Student: The target is a winged helix-turn-helix transcriptional regulator from Bacillota, possibly just one domain of it.

Target sequence: MKKKYTHETAIFKALSDENRLEIIELLSNGEKCGCVLLEKLDIKQPTLSHHMKILCETGLVNRHKAGKWIHYSLSENAAVTIKRLARLFDVAVEKNVHNNMCKECDTE

Starting minibinder, 72 residues: SREELEALAEEKANEFIEILEDLDLSNKQAITLARAMIRLGRKYGVSPLSIEYFRAIMKRYLRKRGAEFKVD

How does the binder sit?

Tutor: All structures and outcomes here are computed, not measured. The binder's first helix lays Phe16 and Ile19 against the target's Phe12 and Leu88. Its second runs Leu33, Met37 and Leu40 along a nonpolar surface including the target's Phe12, Leu15, Ile82 and Leu85. Its third brings Tyr53 and Phe54 to the target's Phe89.

Student: What does K12W+I57V do to the binder?

Tutor: It is predicted to bind much more weakly. Lys12, in the first helix, only grazes the target. Trp12 rests on the target's Leu88 and Phe89 and hydrogen-bonds to the Leu88 backbone, while the third helix's Val57 loses a faint touch on target Phe89. The binder moves, and its Phe16 and Met37 lose contacts, perhaps to accommodate the bulky ring.

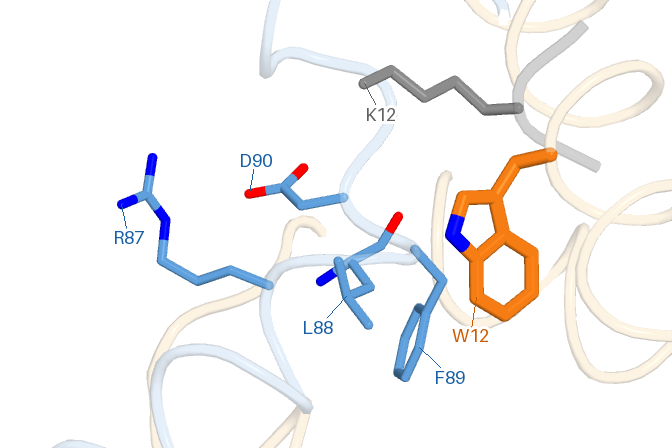
K12W beside the target's Arg87, Leu88, Phe89 and Asp90, with the old side chain gray, the new orange and target residues blue. Only one of the repeated predictions is pictured each time, with dashes for its possible hydrogen bonds; the text counts only contacts that most of the models share.

Student: And I19Y?

Tutor: This design is predicted to bind more tightly and becomes the best so far. Tyr19 keeps isoleucine's contacts with the target's Phe12 and Leu88, reaches Met1 and Tyr5, and hydrogen-bonds to Thr9, including its backbone. A ring tipped with a hydroxyl seems to suit a site that is nonpolar with a polar edge. The binder's Lys12 also gains a salt bridge to target Glu94.

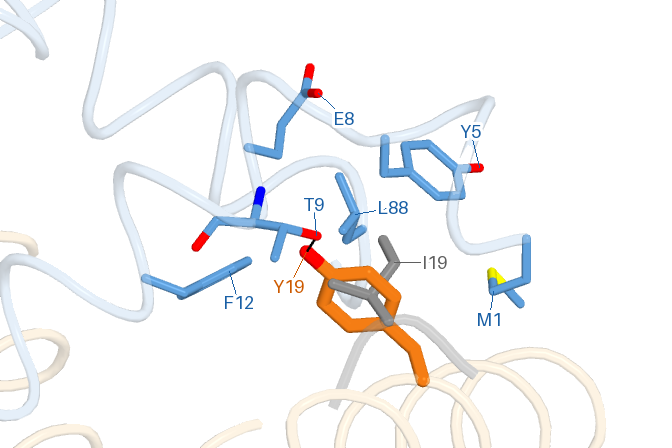
I19Y among the target's Met1, Tyr5, Glu8, Thr9, Phe12 and Leu88.

Student: Keeping Tyr19, what about R35I+L40I in the second helix?

Tutor: The pair is computed to be strongly unfavorable. Ile35 gives up arginine's contact with the target's Leu21. Leu40 spans the target's Leu15, Ile24 and Ile82, but Ile40 keeps only Ile82. Isoleucine branches close to the backbone and may lack the reach, though either mutation could be responsible.

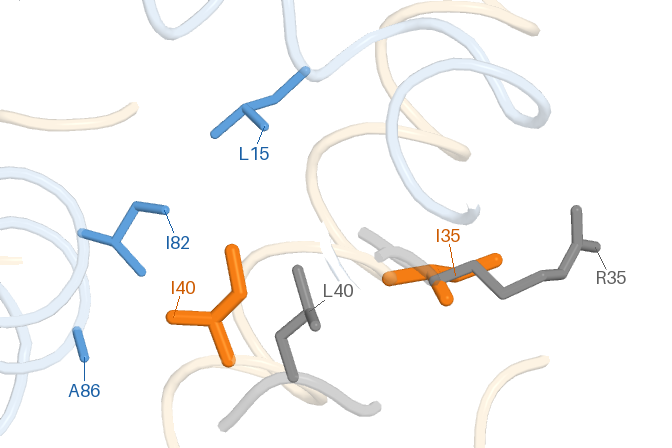
R35I+L40I near the target's Leu15, Ile82 and Ala86, with the old binder overlaid on the new pose.

Student: How does L23M fare?

Tutor: By the model, it is much less likely to bind. In the first helix, Leu23 touches the target's Thr9, and Met23 adds Phe12 and Lys13. However, the binder repositions, losing Tyr19's bond to the target's Thr9 backbone and Lys12's salt bridge. The longer side chain may gain contacts at its neighbors' expense.

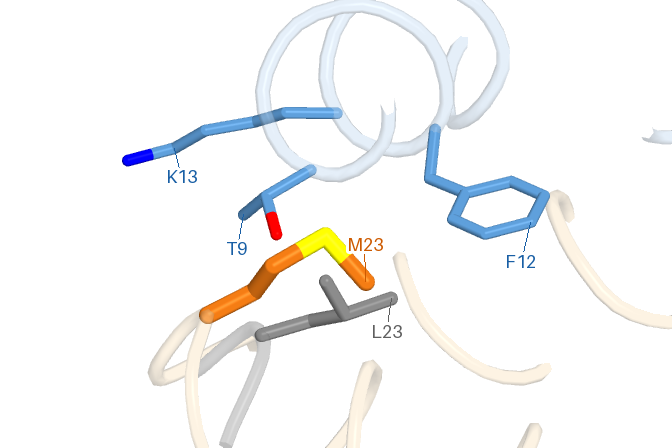
L23M with the target's Thr9, Phe12 and Lys13, the old binder superimposed on the new pose.

Student: What happens with Y19H+D22S?

Tutor: Much weaker binding is predicted. His19 merely brushes the target's Glu8, without tyrosine's nonpolar contacts or hydrogen bonds. One turn along, Ser22 loses aspartate's salt bridge to target Lys2, and the binder settles differently. Histidine is probably too short and polar to replace tyrosine, but the mutations' effects cannot be separated.

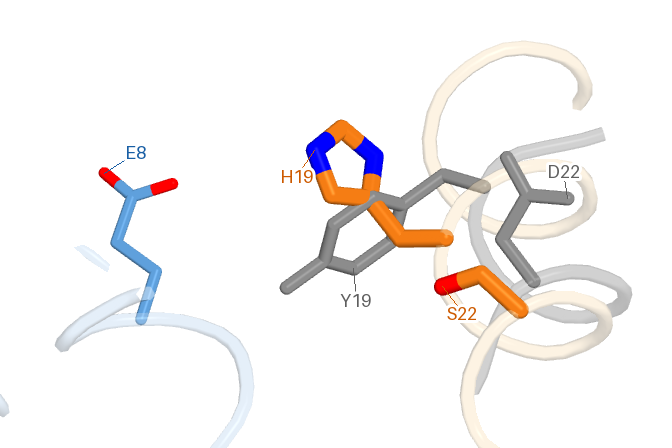
Y19H+D22S near the target's Glu8, with the old binder overlaid on the new pose.

Student: And Y44I, late in the second helix?

Tutor: It is far less likely to bind, by the model. Tyr44 lies against the target's Ala78, Ala79 and Ile82. With Ile44 the binder cannot be placed reliably, so there are no new contacts to interpret. A broad ring may cover this patch better than a branched side chain.

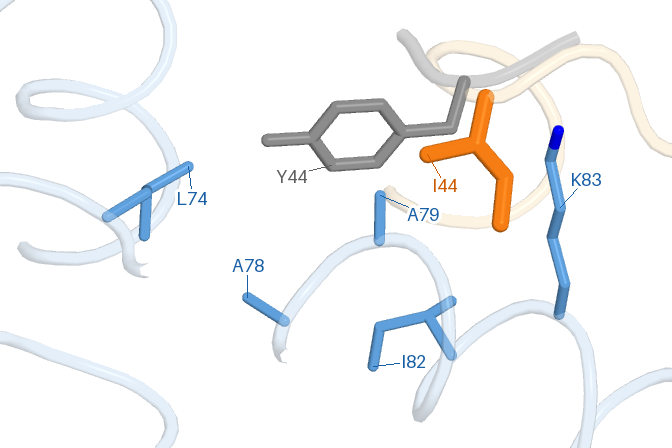
Y44I by the target's Leu74, Ala78, Ala79, Ile82 and Lys83.

Student: What does L33S do?

Tutor: That mutation is computed to be highly unfavorable. Leu33, in the second helix, meets the target's Phe12 and Ser16. Ser33 keeps both, adds Leu15 and hydrogen-bonds to the Phe12 backbone, but the binder's Tyr19 loses its bonds to target Thr9. A small polar group probably cannot make up for leucine's buried nonpolar surface.

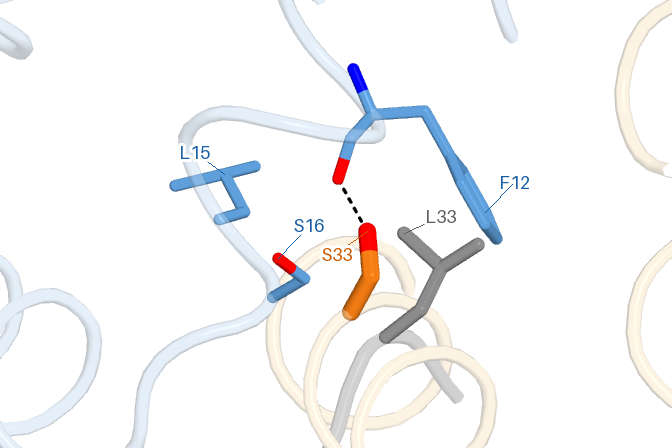
L33S against the target's Phe12, Leu15 and Ser16.

Student: How about L40N+K43Y?

Tutor: The design is predicted to bind more weakly. Asn40 retains the target's Ile82 but loses Leu15 and Ile24, and Tyr43 finds no lasting partner where lysine skims target Ser28. The binder also shifts. An amide is plausibly a poor match for leucine's greasy surroundings, although Tyr43 may contribute.

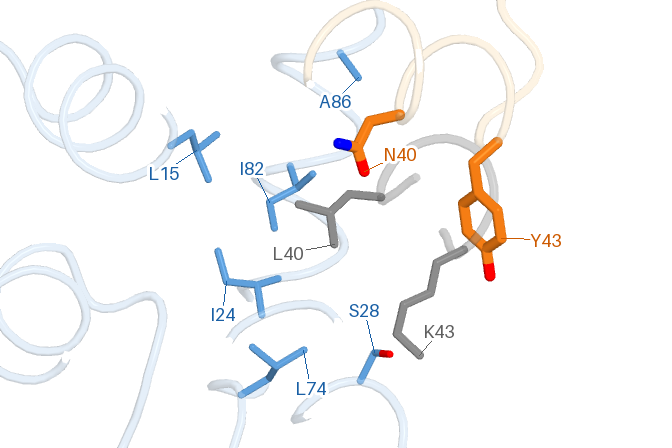
L40N+K43Y near the target's Leu15, Ile24, Ser28, Leu74, Ile82 and Ala86.

Student: And L25Y, in the loop after the first helix?

Tutor: Binding is predicted to be far weaker. Leu25 hardly reaches the target's Ser16, whereas Tyr25 leans on it and forms a hydrogen bond. Yet the binder moves, costing Lys12 its salt bridge and Tyr19 a bond to target Thr9. The local gain apparently disturbs the wider fit.

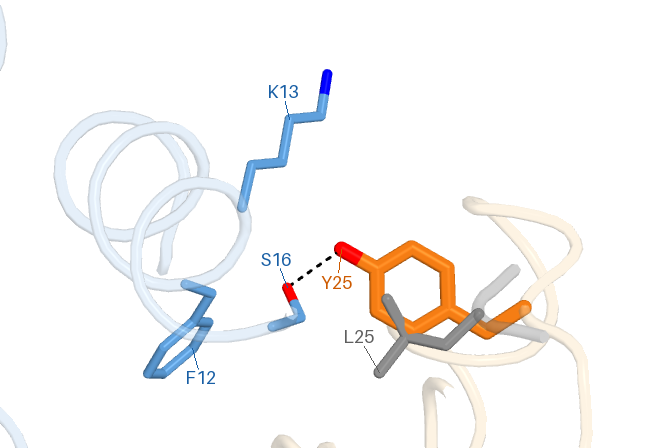
L25Y beside the target's Phe12, Lys13 and Ser16.

Student: What comes of L5V+D22E?

Tutor: Predicted binding is about the same, so the best design so far stands. Val5 loses leucine's contact with the target's Lys95, and Glu22 only grazes target Lys2, without aspartate's salt bridge. Lys12's salt bridge goes too. These contacts with the target's ends seem to contribute little.

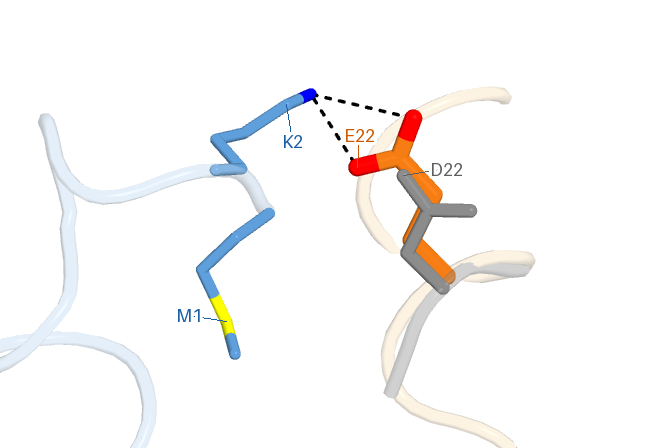
D22E near the target's Met1 and Lys2.

Student: What about A9G+L25N?

Tutor: The model makes this design much less likely to bind. Ala9, in the first helix, touches the target's Val91, and Leu25 skims Ser16, but the mutant has no dependable placement. Glycine may loosen the helix, or asparagine may unsettle the loop; the contacts cannot say.

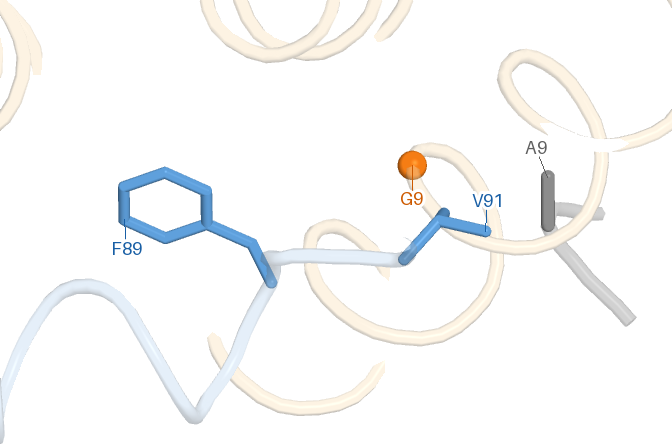
A9G near the target's Phe89 and Val91, with the variant overlaid on the earlier design's pose.

Student: And M37A?

Tutor: It is computed to be very unfavorable. From the middle of the second helix, Met37 reaches the target's Phe12, Leu85 and Phe89. With Ala37, no trustworthy binding arrangement emerges. A lone methyl group would presumably leave a cavity among those nonpolar residues.

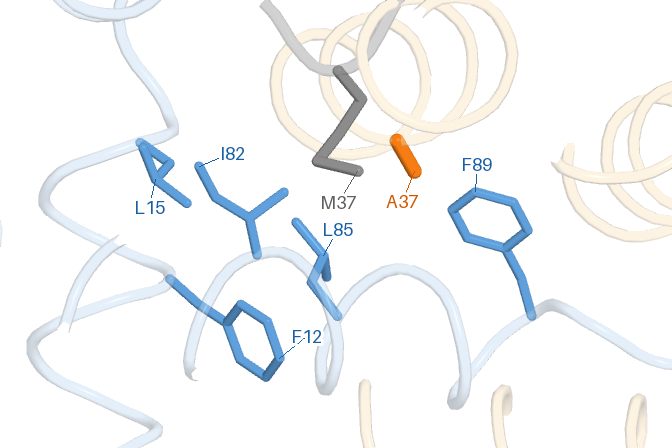
M37A amid the target's Phe12, Leu15, Ile82, Leu85 and Phe89.

Student: How does L33F compare?

Tutor: It is predicted to bind far more weakly than the best design so far. Phe33 keeps the target's Phe12 and trades Ser16 for Leu15, while the binder's Tyr19 loses target Leu88. Taken with serine's result, this suggests the site wants leucine's size and shape as well as its greasiness.

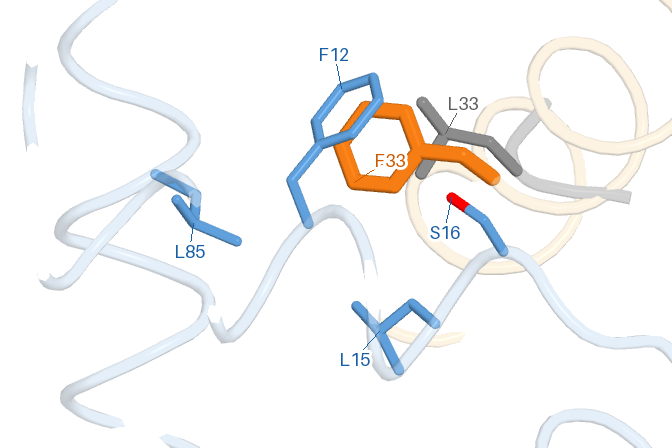
L33F with the target's Phe12, Leu15, Ser16 and Leu85.

Student: What does K43R+Y44F do?

Tutor: The pair is computed to be favorable, giving a new best design so far. Arg43 rests against the target's Ser28, which lysine only brushes. Phe44 keeps the target's Ala79 and Ile82 and exchanges Ala78 for Leu74, while the binder's Leu40 gains target Leu21. Dropping the hydroxyl may let the ring nestle into this nonpolar patch, but neither mutation can be credited alone.

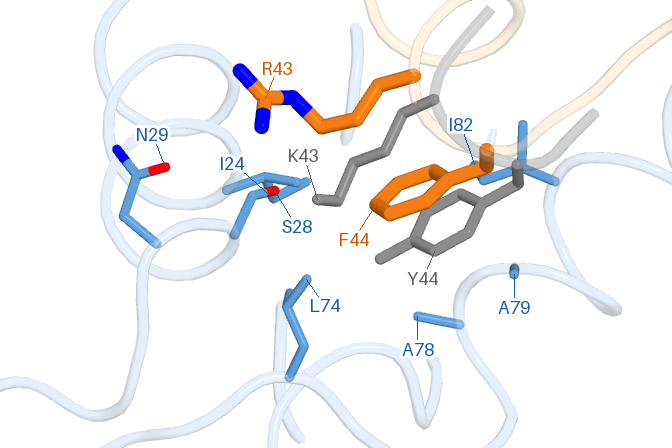
K43R+Y44F by the target's Ile24, Ser28, Asn29, Leu74, Ala78, Ala79 and Ile82.

Student: With those carried forward, what about S50I?

Tutor: By the model, it is less likely to bind. Ser50, in the third helix, hydrogen-bonds to the target's Asp90. Ile50 touches the target's Ala86, Asp90 and Val93 but cannot make that bond, and the binder's Lys12 loses contacts with target Arg87, Leu88 and Phe89. A small hydroxyl seems a better neighbor for the carboxylate.

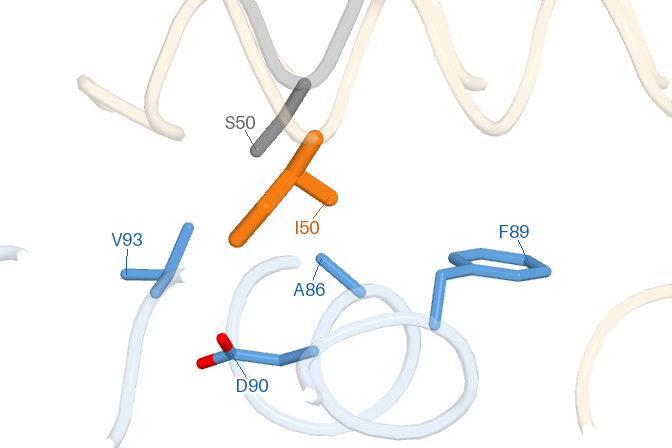
S50I near the target's Ala86, Phe89, Asp90 and Val93.

Student: And Y19L+Y53Q?

Tutor: Weaker binding is predicted. Leu19 keeps the target's Tyr5 and Phe12 but loses Leu88 and the bonds to Thr9. In the third helix, Gln53 abandons the target's Phe89 and Asp90 for a backbone hydrogen bond to Val91. The loss fits a preference for tyrosine at 19, though removing the ring at 53 may also matter.

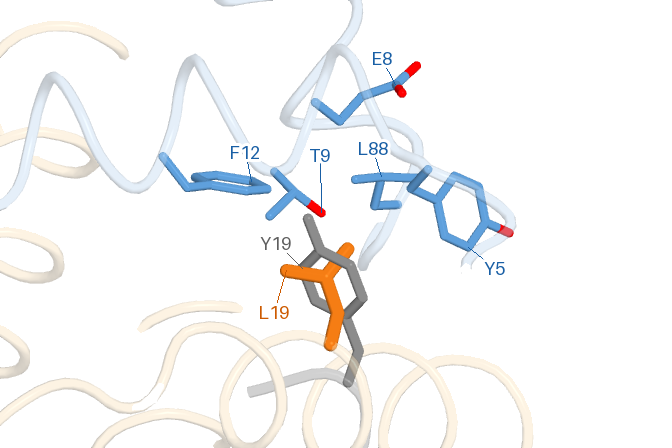
Y19L among the target's Tyr5, Glu8, Thr9, Phe12 and Leu88.

Student: Which design comes out best overall?

Tutor: The one carrying I19Y+K43R+Y44F. It is predicted to bind much more tightly than the starting design, with a confidently modelled interface.

Final sequence: SREELEALAEEKANEFIEYLEDLDLSNKQAITLARAMIRLGRRFGVSPLSIEYFRAIMKRYLRKRGAEFKVD

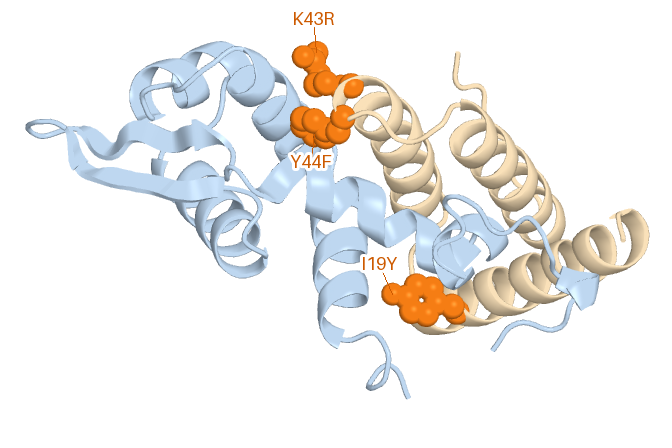
The whole final complex, with the target pale blue, the binder pale orange and the side chains that differ from the start as orange spheres.

Student: So what does this target want from a binder?

Tutor: The predictions favor a closely fitted nonpolar core. On the binder, that means leucine at 33, a long nonpolar side chain like methionine at 37, and probably leucine at 40, together covering the target's Phe12, Leu15, Ile24, Ile82, Leu85 and Phe89. The binder's Phe16, Tyr53 and Phe54 also meet target Phe89, though none is varied alone.

Around that core, they favor tyrosine at 19 to hydrogen-bond with the target's Thr9, an aromatic ring at 44 over target Ile82, best as phenylalanine alongside Arg43, and serine at 50 facing target Asp90. The salt bridge to target Lys2 looks dispensable.

They disfavor shrinking the core side chains or making them polar, substituting isoleucine at 44 or 50, and introducing methionine at 23, tyrosine at 25 or phenylalanine at 33. A new contact seems to help only when the rest of the interface stays well seated.